Mutating a minibinder against an oyster cerebellin-3-like protein

The target was a cerebellin-3-like protein from Ostreidae, possibly a single domain of it.

Target sequence: MYIKYKSVTAACLDLGFAKKACNAGSYTEKRIVAFDVRPTNDVNNLATNGRVVFGTVDLNEAKGYNPSNGIFTAPASGVYVFDWTTMTQVGKSAYTSLVVNGKRKSWNHCNPIGSKTYVTCSKMTVVKLKQGDKVWIGVFSGPAYIYHHYTSFSGYKL

Starting binder: NKFSDAELDEMARVLRKNAKHLSEDVLVKLHNVVRKNAGLSAKADELLKEIVDVLNAKDDGDAGATPAADQEMEALMAEVMRRNQ

Computed backbone of the complex, before any changes:
Amino acid sequence: MYIKYKSVTAACLDLGFAKKACNAGSYTEKRIVAFDVRPTNDVNNLATNGRVVFGTVDLNEAKGYNPSNGIFTAPASGVYVFDWTTMTQVGKSAYTSLVVNGKRKSWNHCNPIGSKTYVTCSKMTVVKLKQGDKVWIGVFSGPAYIYHHYTSFSGYKL
Amino acid sequence: NKFSDAELDEMARVLRKNAKHLSEDVLVKLHNVVRKNAGLSAKADELLKEIVDVLNAKDDGDAGATPAADQEMEALMAEVMRRNQ
Repeated sequence: MYIKYKSVTAACLDLGFAKKACNAGSYTEKRIVAFDVRPTNDVNNLATNGRVVFGTVDLNEAKGYNPSNGIFTAPASGVYVFDWTTMTQVGKSAYTSLVVNGKRKSWNHCNPIGSKTYVTCSKMTVVKLKQGDKVWIGVFSGPAYIYHHYTSFSGYKL
Repeated sequence: NKFSDAELDEMARVLRKNAKHLSEDVLVKLHNVVRKNAGLSAKADELLKEIVDVLNAKDDGDAGATPAADQEMEALMAEVMRRNQ
């Protein structure tokens, strides 16, 4: 006995796949969400509440990261891992945090005060997001001075 | 006018006493006040690090914050800033 389906989605659901996987343009496997981005230029004198823009894209699967404004928009709900690394300019500081929909989370202390050297500071954070949530790296105590070499922002969905 | 080591120690004591009972708002304010007024010292950097450690320990927001803790820290900041105007 054959069942006549009105759409590819209906057939897909009847075969037991999740609705998300069955929607037009969906894969039968979990979609990869991942990005890895770097600043194009040094960050100079970025004020408190300023957003760090990572304008150079090495990876942007599912295109959640916007290099023009520095914002990642979660393409799917789930648990995400974010990691960012800052290298300060010589003798300068960078106090940054992950920001989720305007709320600060996970705080990165990067301060070589008293030193004539670069300092590299990394923070990793795991957060639960809903589809459409916006995430960026923000300055919580400015001004920030970031050297673009060895500075990065990465994220992926589990 | 830079904050003295004794004033930084007072701030550190109140920070440690209250810790997670301080709101994010007050912790960020303290960080900005110390950064702006404490100069380039190891003691100031240590206090700034301690503030960030408290912020990271309360990453779920202000569930444990109390008005009394916030009032104690804000009063101290106001007094120390007044001494150093």

All structures and outcomes here were computed rather than measured, with each mutation's effect inferred from how the modeled interface was rated.

The first mutant changed the binder's Arg35 to Tyr, Leu48 to Gln, Val52 to Ser and Asn56 to Lys, and its predicted affinity fell sharply. Arg35, on helix 2, had hydrogen-bonded to the target's Ser93 and the backbone from Ser141 to Pro143. On helix 3, Val52 had rested against the target's Trp107, His109 and Phe140, Asn56 had bonded to the backbone of Trp107, and Leu48 had only grazed the surface. The mutant could not be placed reliably, so its contacts were unknown. Putting a small polar serine among aromatic rings was one plausible cost, but no single mutation could be blamed. The starting design remained the incumbent, the best so far.

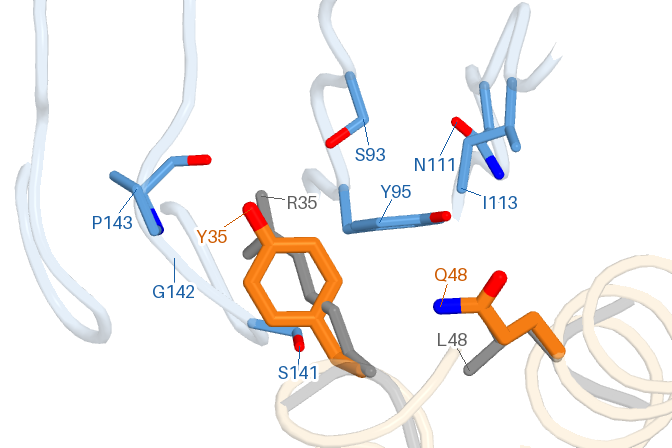
Arg35 to Tyr and Leu48 to Gln, laid onto the earlier pose near target Ser93, Tyr95 and Ser141 to Pro143, with old side chains gray, new ones orange and target residues blue. These views use one predicted model apiece and draw its polar contacts as dashes; only those that persist from model to model count as bonds in the text.

Modeled next were Glu24 to Phe, Val52 to Tyr, Asp59 to Ser and Gly61 to Ile, which together appeared to impair binding severely. Glu24, on helix 2, had lain against the target's Trp107, while the binder's loop residues Asp59 and Gly61 had made no lasting contact. Again no trustworthy pose emerged. Tyrosine may have been too large for the space valine filled, though the other mutations could also have contributed.

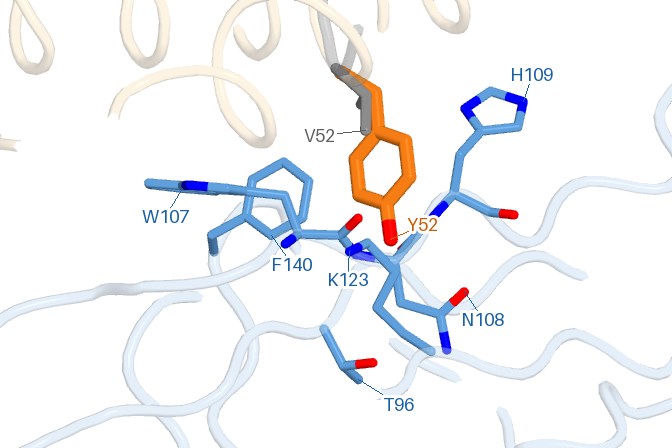
Val52 to Tyr, laid onto the earlier pose beside target Trp107, His109 and Phe140.

Consider Arg35 to His, which improved predicted binding. Like arginine, histidine hydrogen-bonded to the target's Ser93 and the backbone of Gly142, and packed against Tyr95, Gly142 and Pro143. It traded the backbone bonds to Ser141 and Pro143 for one to the Ser141 side chain. Nearby, the binder's Asn32 switched its hydrogen bonding from Ser141 to the target's Thr48 and the backbone of Phe140. A compact ring that can both donate and accept hydrogen bonds may have suited these loops better than a long, flexible arginine. This mutant became the incumbent.

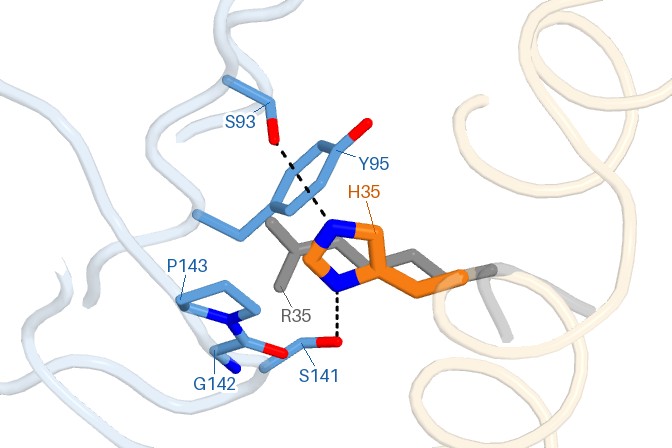
Arg35 to His, with target Ser93, Tyr95, Ser141, Gly142 and Pro143.

The consequence of Asn32 to Gln, on helix 2, was stronger predicted binding. Glutamine kept the hydrogen bond to the backbone of the target's Phe140 and the packing on Ser141, but gave up the bond to Thr48. The contacts alone did not explain the gain, although the extra methylene may have let the amide reach the backbone more comfortably. Gln32 was carried forward alongside His35.

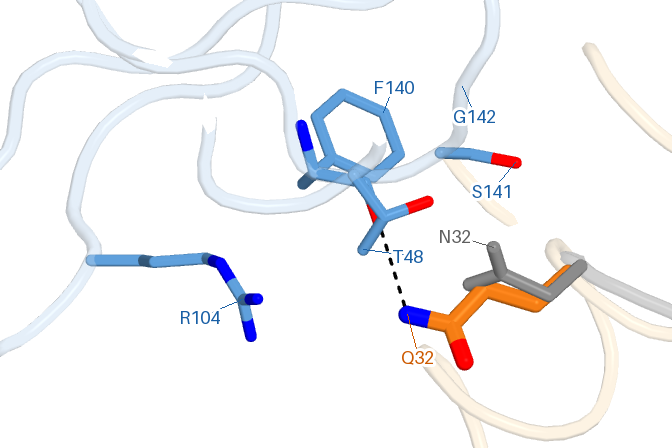
Asn32 to Gln, with target Thr48, Phe140 and Ser141.

Met11 to Leu on the binder left predicted binding about level with the incumbent. The position lay on helix 1, and neither side chain made steady contact with the target. Exchanging similar hydrophobic residues away from the interface apparently mattered little, and Met11 stayed.

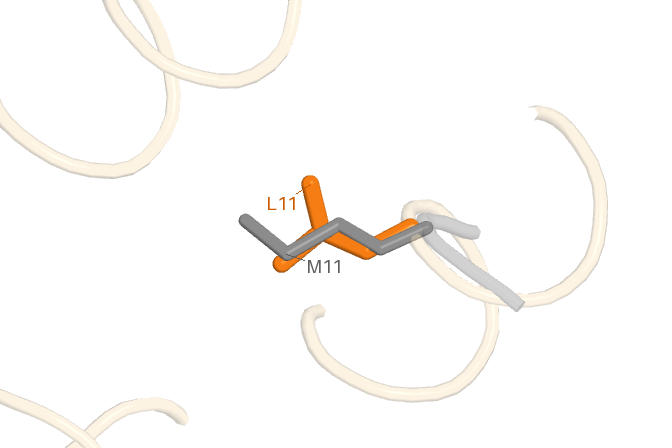
Met11 to Leu, with no target residue close enough to be drawn.

When the binder carried Glu24 to Val, its predicted affinity held steady. Valine packed against the target's Trp107 as glutamate had. That suggested the contact relied on the side chain's carbon atoms and had little need of the negative charge. The incumbent kept Glu24.

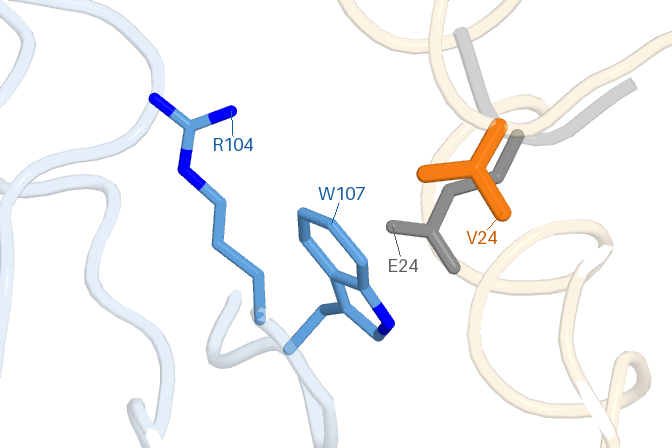
Glu24 to Val, with target Arg104 and Trp107.

Modeled in the next mutant was Leu40 to Phe, and it appeared to leave binding essentially unaffected. In the loop between the binder's helices 2 and 3, leucine had leaned on the target's Ile113, whereas phenylalanine leaned on Gly91. One modest packing contact seemed to replace another of similar worth, and the mutation was not kept.

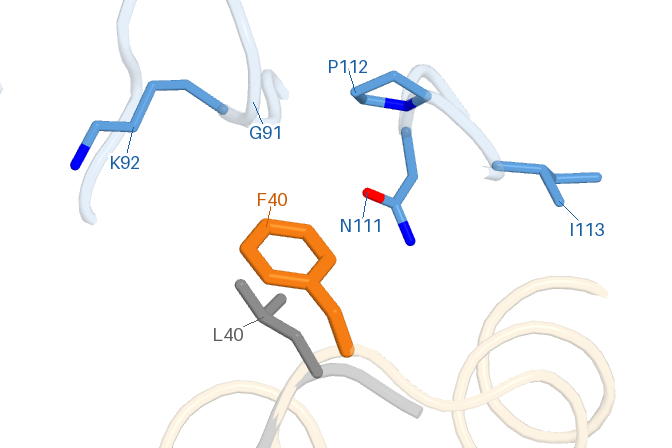
Leu40 to Phe, with target Gly91, Pro112 and Ile113.

Take Leu55 to Lys, on helix 3, which greatly worsened predicted binding. Leucine had packed on the target's Trp107. Lysine still did, and added a hydrogen bond to the backbone of Arg104, while the binder's Glu24 formed a salt bridge with that arginine. The binder's Gln32 also shifted, leaving the backbone of the target's Phe140 for Ser141 and the backbone of Gly142. The new polar contacts evidently did not compensate, perhaps because leucine's particular shape fitted the tryptophan ring and helped seat the helices. Leu55 stayed.

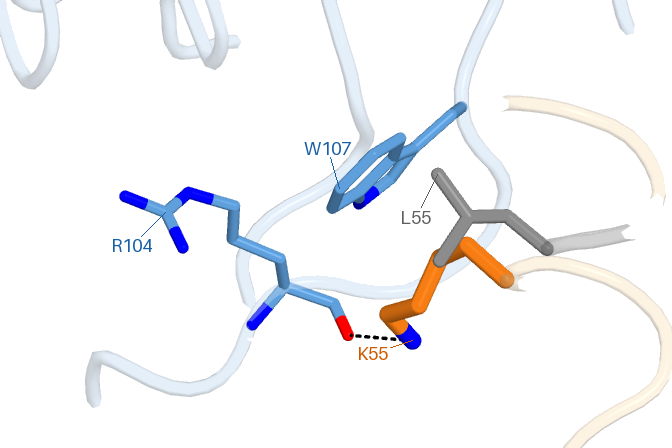
Leu55 to Lys, with target Arg104 and Trp107.

The consequence of combining Ser41 to Met, Asp45 to Thr, Leu48 to Arg and Asn56 to Leu was much weaker predicted binding. Asp45, on helix 3, had hydrogen-bonded to the target's His109 and Asn111, but threonine only brushed Asn111. Leu56 had no side-chain amide to bond with the backbone of Trp107, and Met41 lost serine's faint loop contact with Ile113. Arg48 did gain a hydrogen bond to the target's Tyr95, and the binder's His31 gained one to His109. However, the binder's His35 lost its bond to Ser93, and Lys49 came away from His109. Losing polar anchors at both ends of helix 3's contact surface was a likely cause, though the mutations were not separated. None was kept.

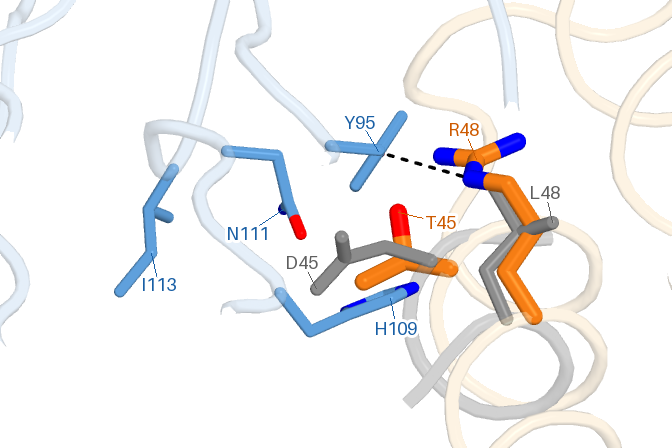
Asp45 to Thr and Leu48 to Arg, with target Tyr95, His109, Asn111 and Ile113.

Val52 to Leu on the binder sent predicted binding far below the incumbent's. Leucine packed on the same target residues as valine, Trp107, His109 and Phe140, so the contacts offered no explanation. The likeliest inference was a tight steric fit, in which even one more carbon and a different branch point could hold the helix out of place. Val52 stayed.

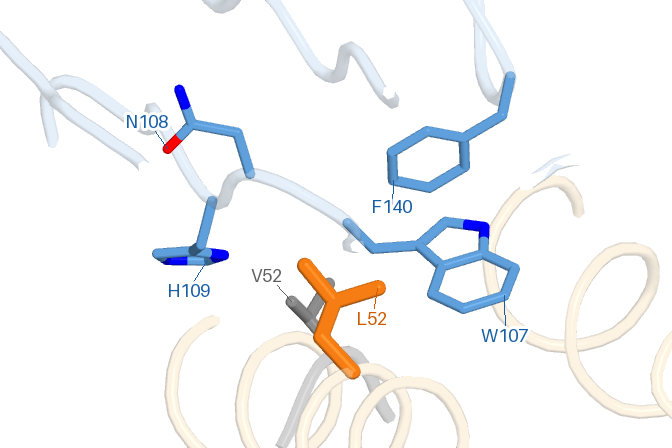
Val52 to Leu, with target Trp107, His109 and Phe140.

With Gln32 changed to Tyr, the binder's predicted affinity fell. Glutamine's hydrogen bond to the backbone of the target's Phe140 disappeared, and tyrosine only skimmed Thr48, Ser141 and Gly142. Both asparagine and glutamine had been able to make that bond, so the site seemed to prefer a slim amide to a bulky ring. Gln32 was retained.

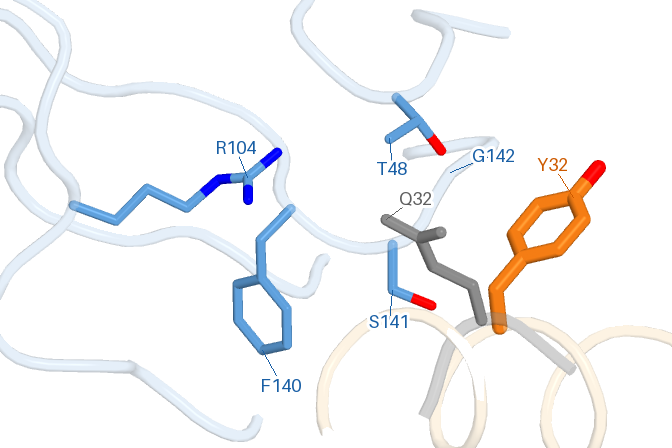
Gln32 to Tyr, with target Thr48, Phe140, Ser141 and Gly142.

Modeled together, Glu24 to Ile, Leu40 to Ala, Ala42 to Phe and Leu55 to Ala appeared to impair binding badly. Glu24 and Leu55 had both packed on the target's Trp107, while Leu40 and, faintly, Ala42 on helix 3 had touched Ile113. The mutant's position on the target was too uncertain to give new contacts. Since positions 24 and 40 had each tolerated a substitution, stripping Leu55 down to a methyl group was a reasonable suspect, but an unproven one. The incumbent stood.

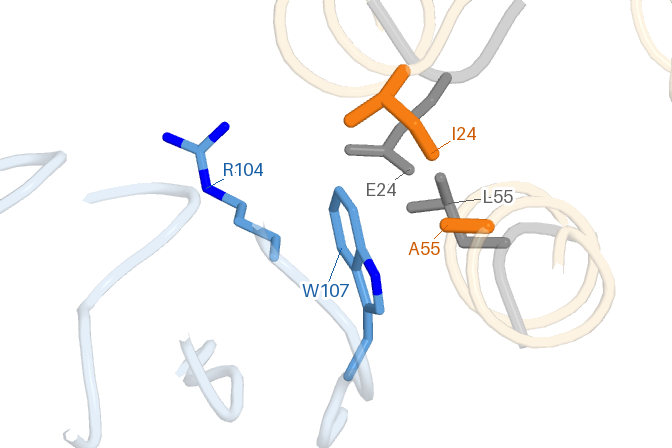
Glu24 to Ile and Leu55 to Ala, with target Arg104 and Trp107.

Consider His31 to Met, on helix 2, which worsened predicted binding. Methionine preserved histidine's packing against the target's Tyr95, Phe140 and Ser141, but not its hydrogen bond to Ser141. The binder's His35 also lost a bond it had by then made to that serine's backbone. Filling the space was apparently not enough without the ring's polar nitrogens, and His31 stayed.

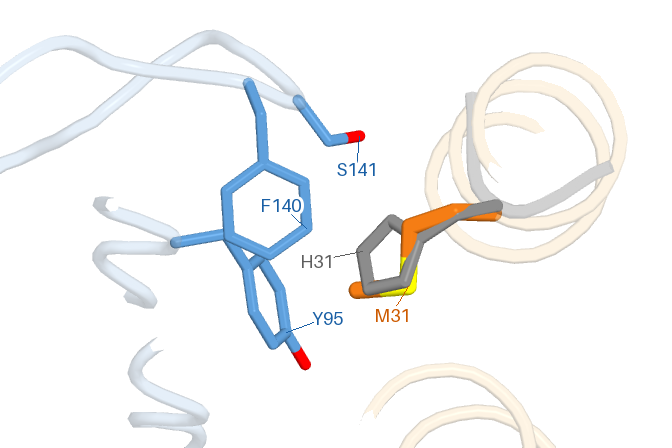
His31 to Met, with target Tyr95, Phe140 and Ser141.

The consequence of Glu24 to Gln was largely unchanged predicted binding. Glutamine removed the charge while keeping nearly the same shape, and it still lay against the target's Trp107. As with valine, the charge seemed dispensable, but removing it offered no advantage and Glu24 remained.

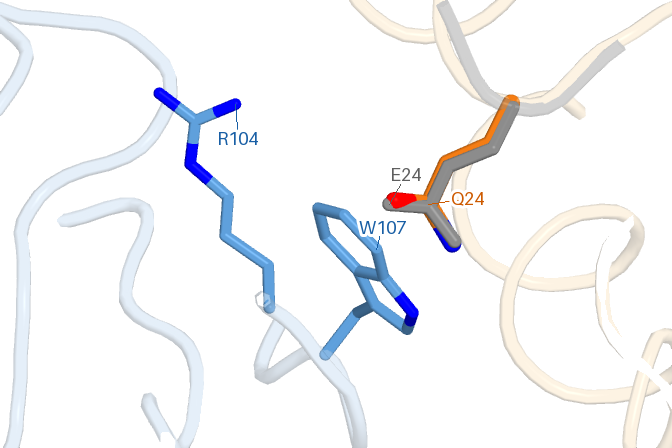
Glu24 to Gln, with target Arg104 and Trp107.

Leu48 to Phe, Val52 to Ile, Leu55 to Ile and Asn56 to Gln on the binder put predicted binding far below the incumbent's. All lay on helix 3, where the last three original residues had met the target's Trp107 and Leu48 had grazed Tyr95 and His109. No dependable pose was found. Each swap was chemically mild, but three added bulk and the other moved a branch point, which together may have spoiled a close fit. None was adopted.

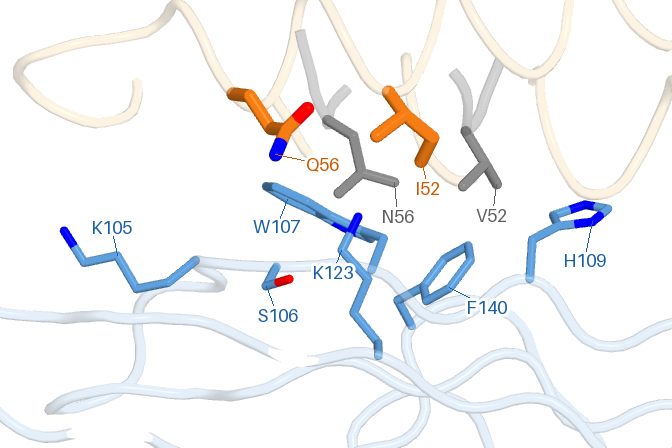
Val52 to Ile and Asn56 to Gln, with target Ser106, Trp107, His109 and Phe140.

When the binder carried Lys20 to Glu, Leu40 to Lys, Ala42 to Arg and Glu46 to Ala, its predicted affinity rose. Lys40 exchanged leucine's packing on the target's Ile113 for a hydrogen bond to the backbone of Gly91, a natural partner for a long side chain tipped with an amine. Arg42 only grazed Ile113, as alanine had. Position 20, in a loop, and position 46, on helix 3, made no steady contact before or after. The new bond may have helped, but so might the altered surface charges, and no mutant separated these effects. All four mutations entered the incumbent.

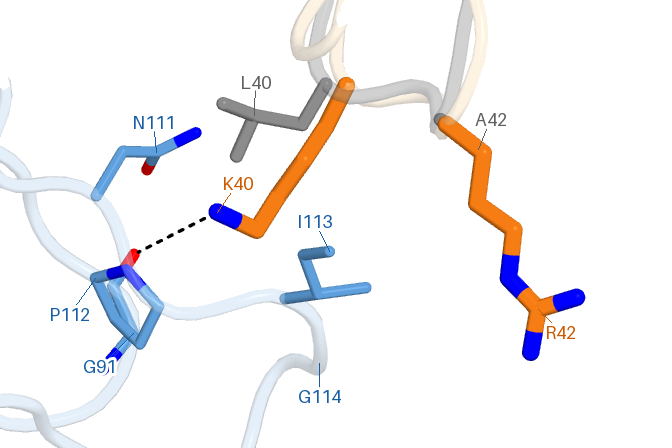
Leu40 to Lys and Ala42 to Arg, with target Gly91, Pro112 and Ile113.

Modeled on its own, Leu55 to Ile appeared to impair binding severely. Isoleucine still packed on the target's Trp107, but other contacts along helix 3 gave way. The binder's Val52 lost Trp107, and Asp45 and Lys49 lost their contacts with His109, which the binder's His31 took up instead. Gln32 also came to rest on the target's Thr48. Isoleucine branches closer to the backbone than leucine and may have shifted the helix. Together with the lysine mutant, this suggested that position 55 needed leucine's shape as well as its hydrophobicity. Leu55 stayed.

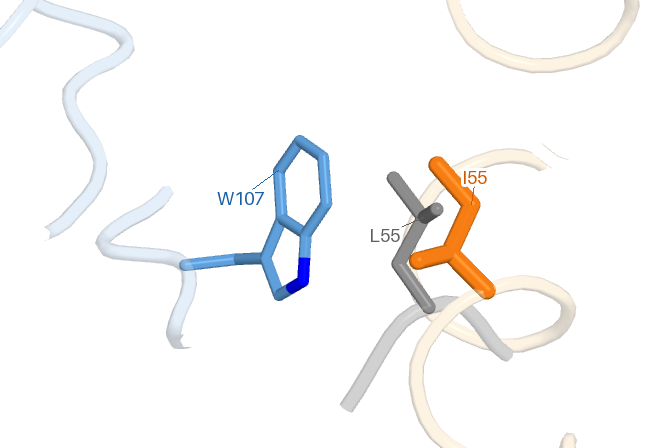
Leu55 to Ile, with target Trp107.

The best design overall therefore carried Lys20 to Glu, Asn32 to Gln, Arg35 to His, Leu40 to Lys, Ala42 to Arg and Glu46 to Ala. It was predicted to bind far better than the starting design, and its interface was modeled with confidence.

Final binder: NKFSDAELDEMARVLRKNAEHLSEDVLVKLHQVVHKNAGKSRKADALLKEIVDVLNAKDDGDAGATPAADQEMEALMAEVMRRNQ

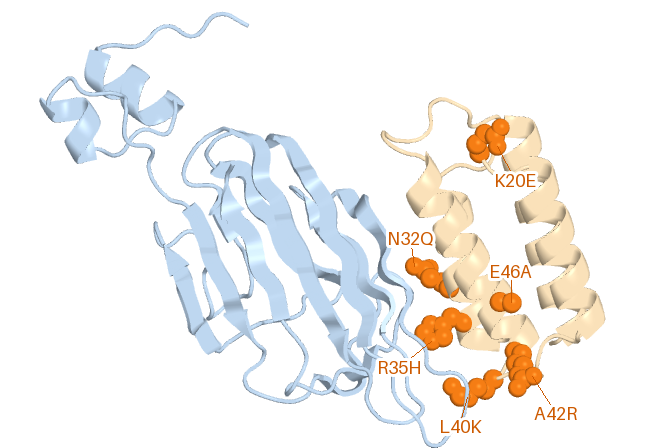
The whole final complex, with the target pale blue, the binder pale orange and side chains that differ from the start as orange spheres.

Around the target's Trp107, His109 and Phe140, the predictions favored precisely sized hydrophobic side chains, with Val at binder position 52 and Leu at 55. The binder's Val28 and Lys49 added packing but were never varied. Asp45 and Asn56 supplied hydrogen bonds along the same helix and looked worth keeping, although they were only changed in combinations. Position 24 was more forgiving, accepting Glu, Gln or Val.

Against the target's Ser93, Tyr95 and the loop from Phe140 to Pro143, the predictions favored polar side chains that could both pack and hydrogen-bond: His at binder positions 31 and 35, and Gln at 32. Lys40, reaching the backbone of the target's Gly91, was favored only as part of its group of mutations. The changes to avoid, by these predictions, were extra bulk at 52, a charge or different branching at 55, and replacements at 31 or 32 that gave up their hydrogen bonds.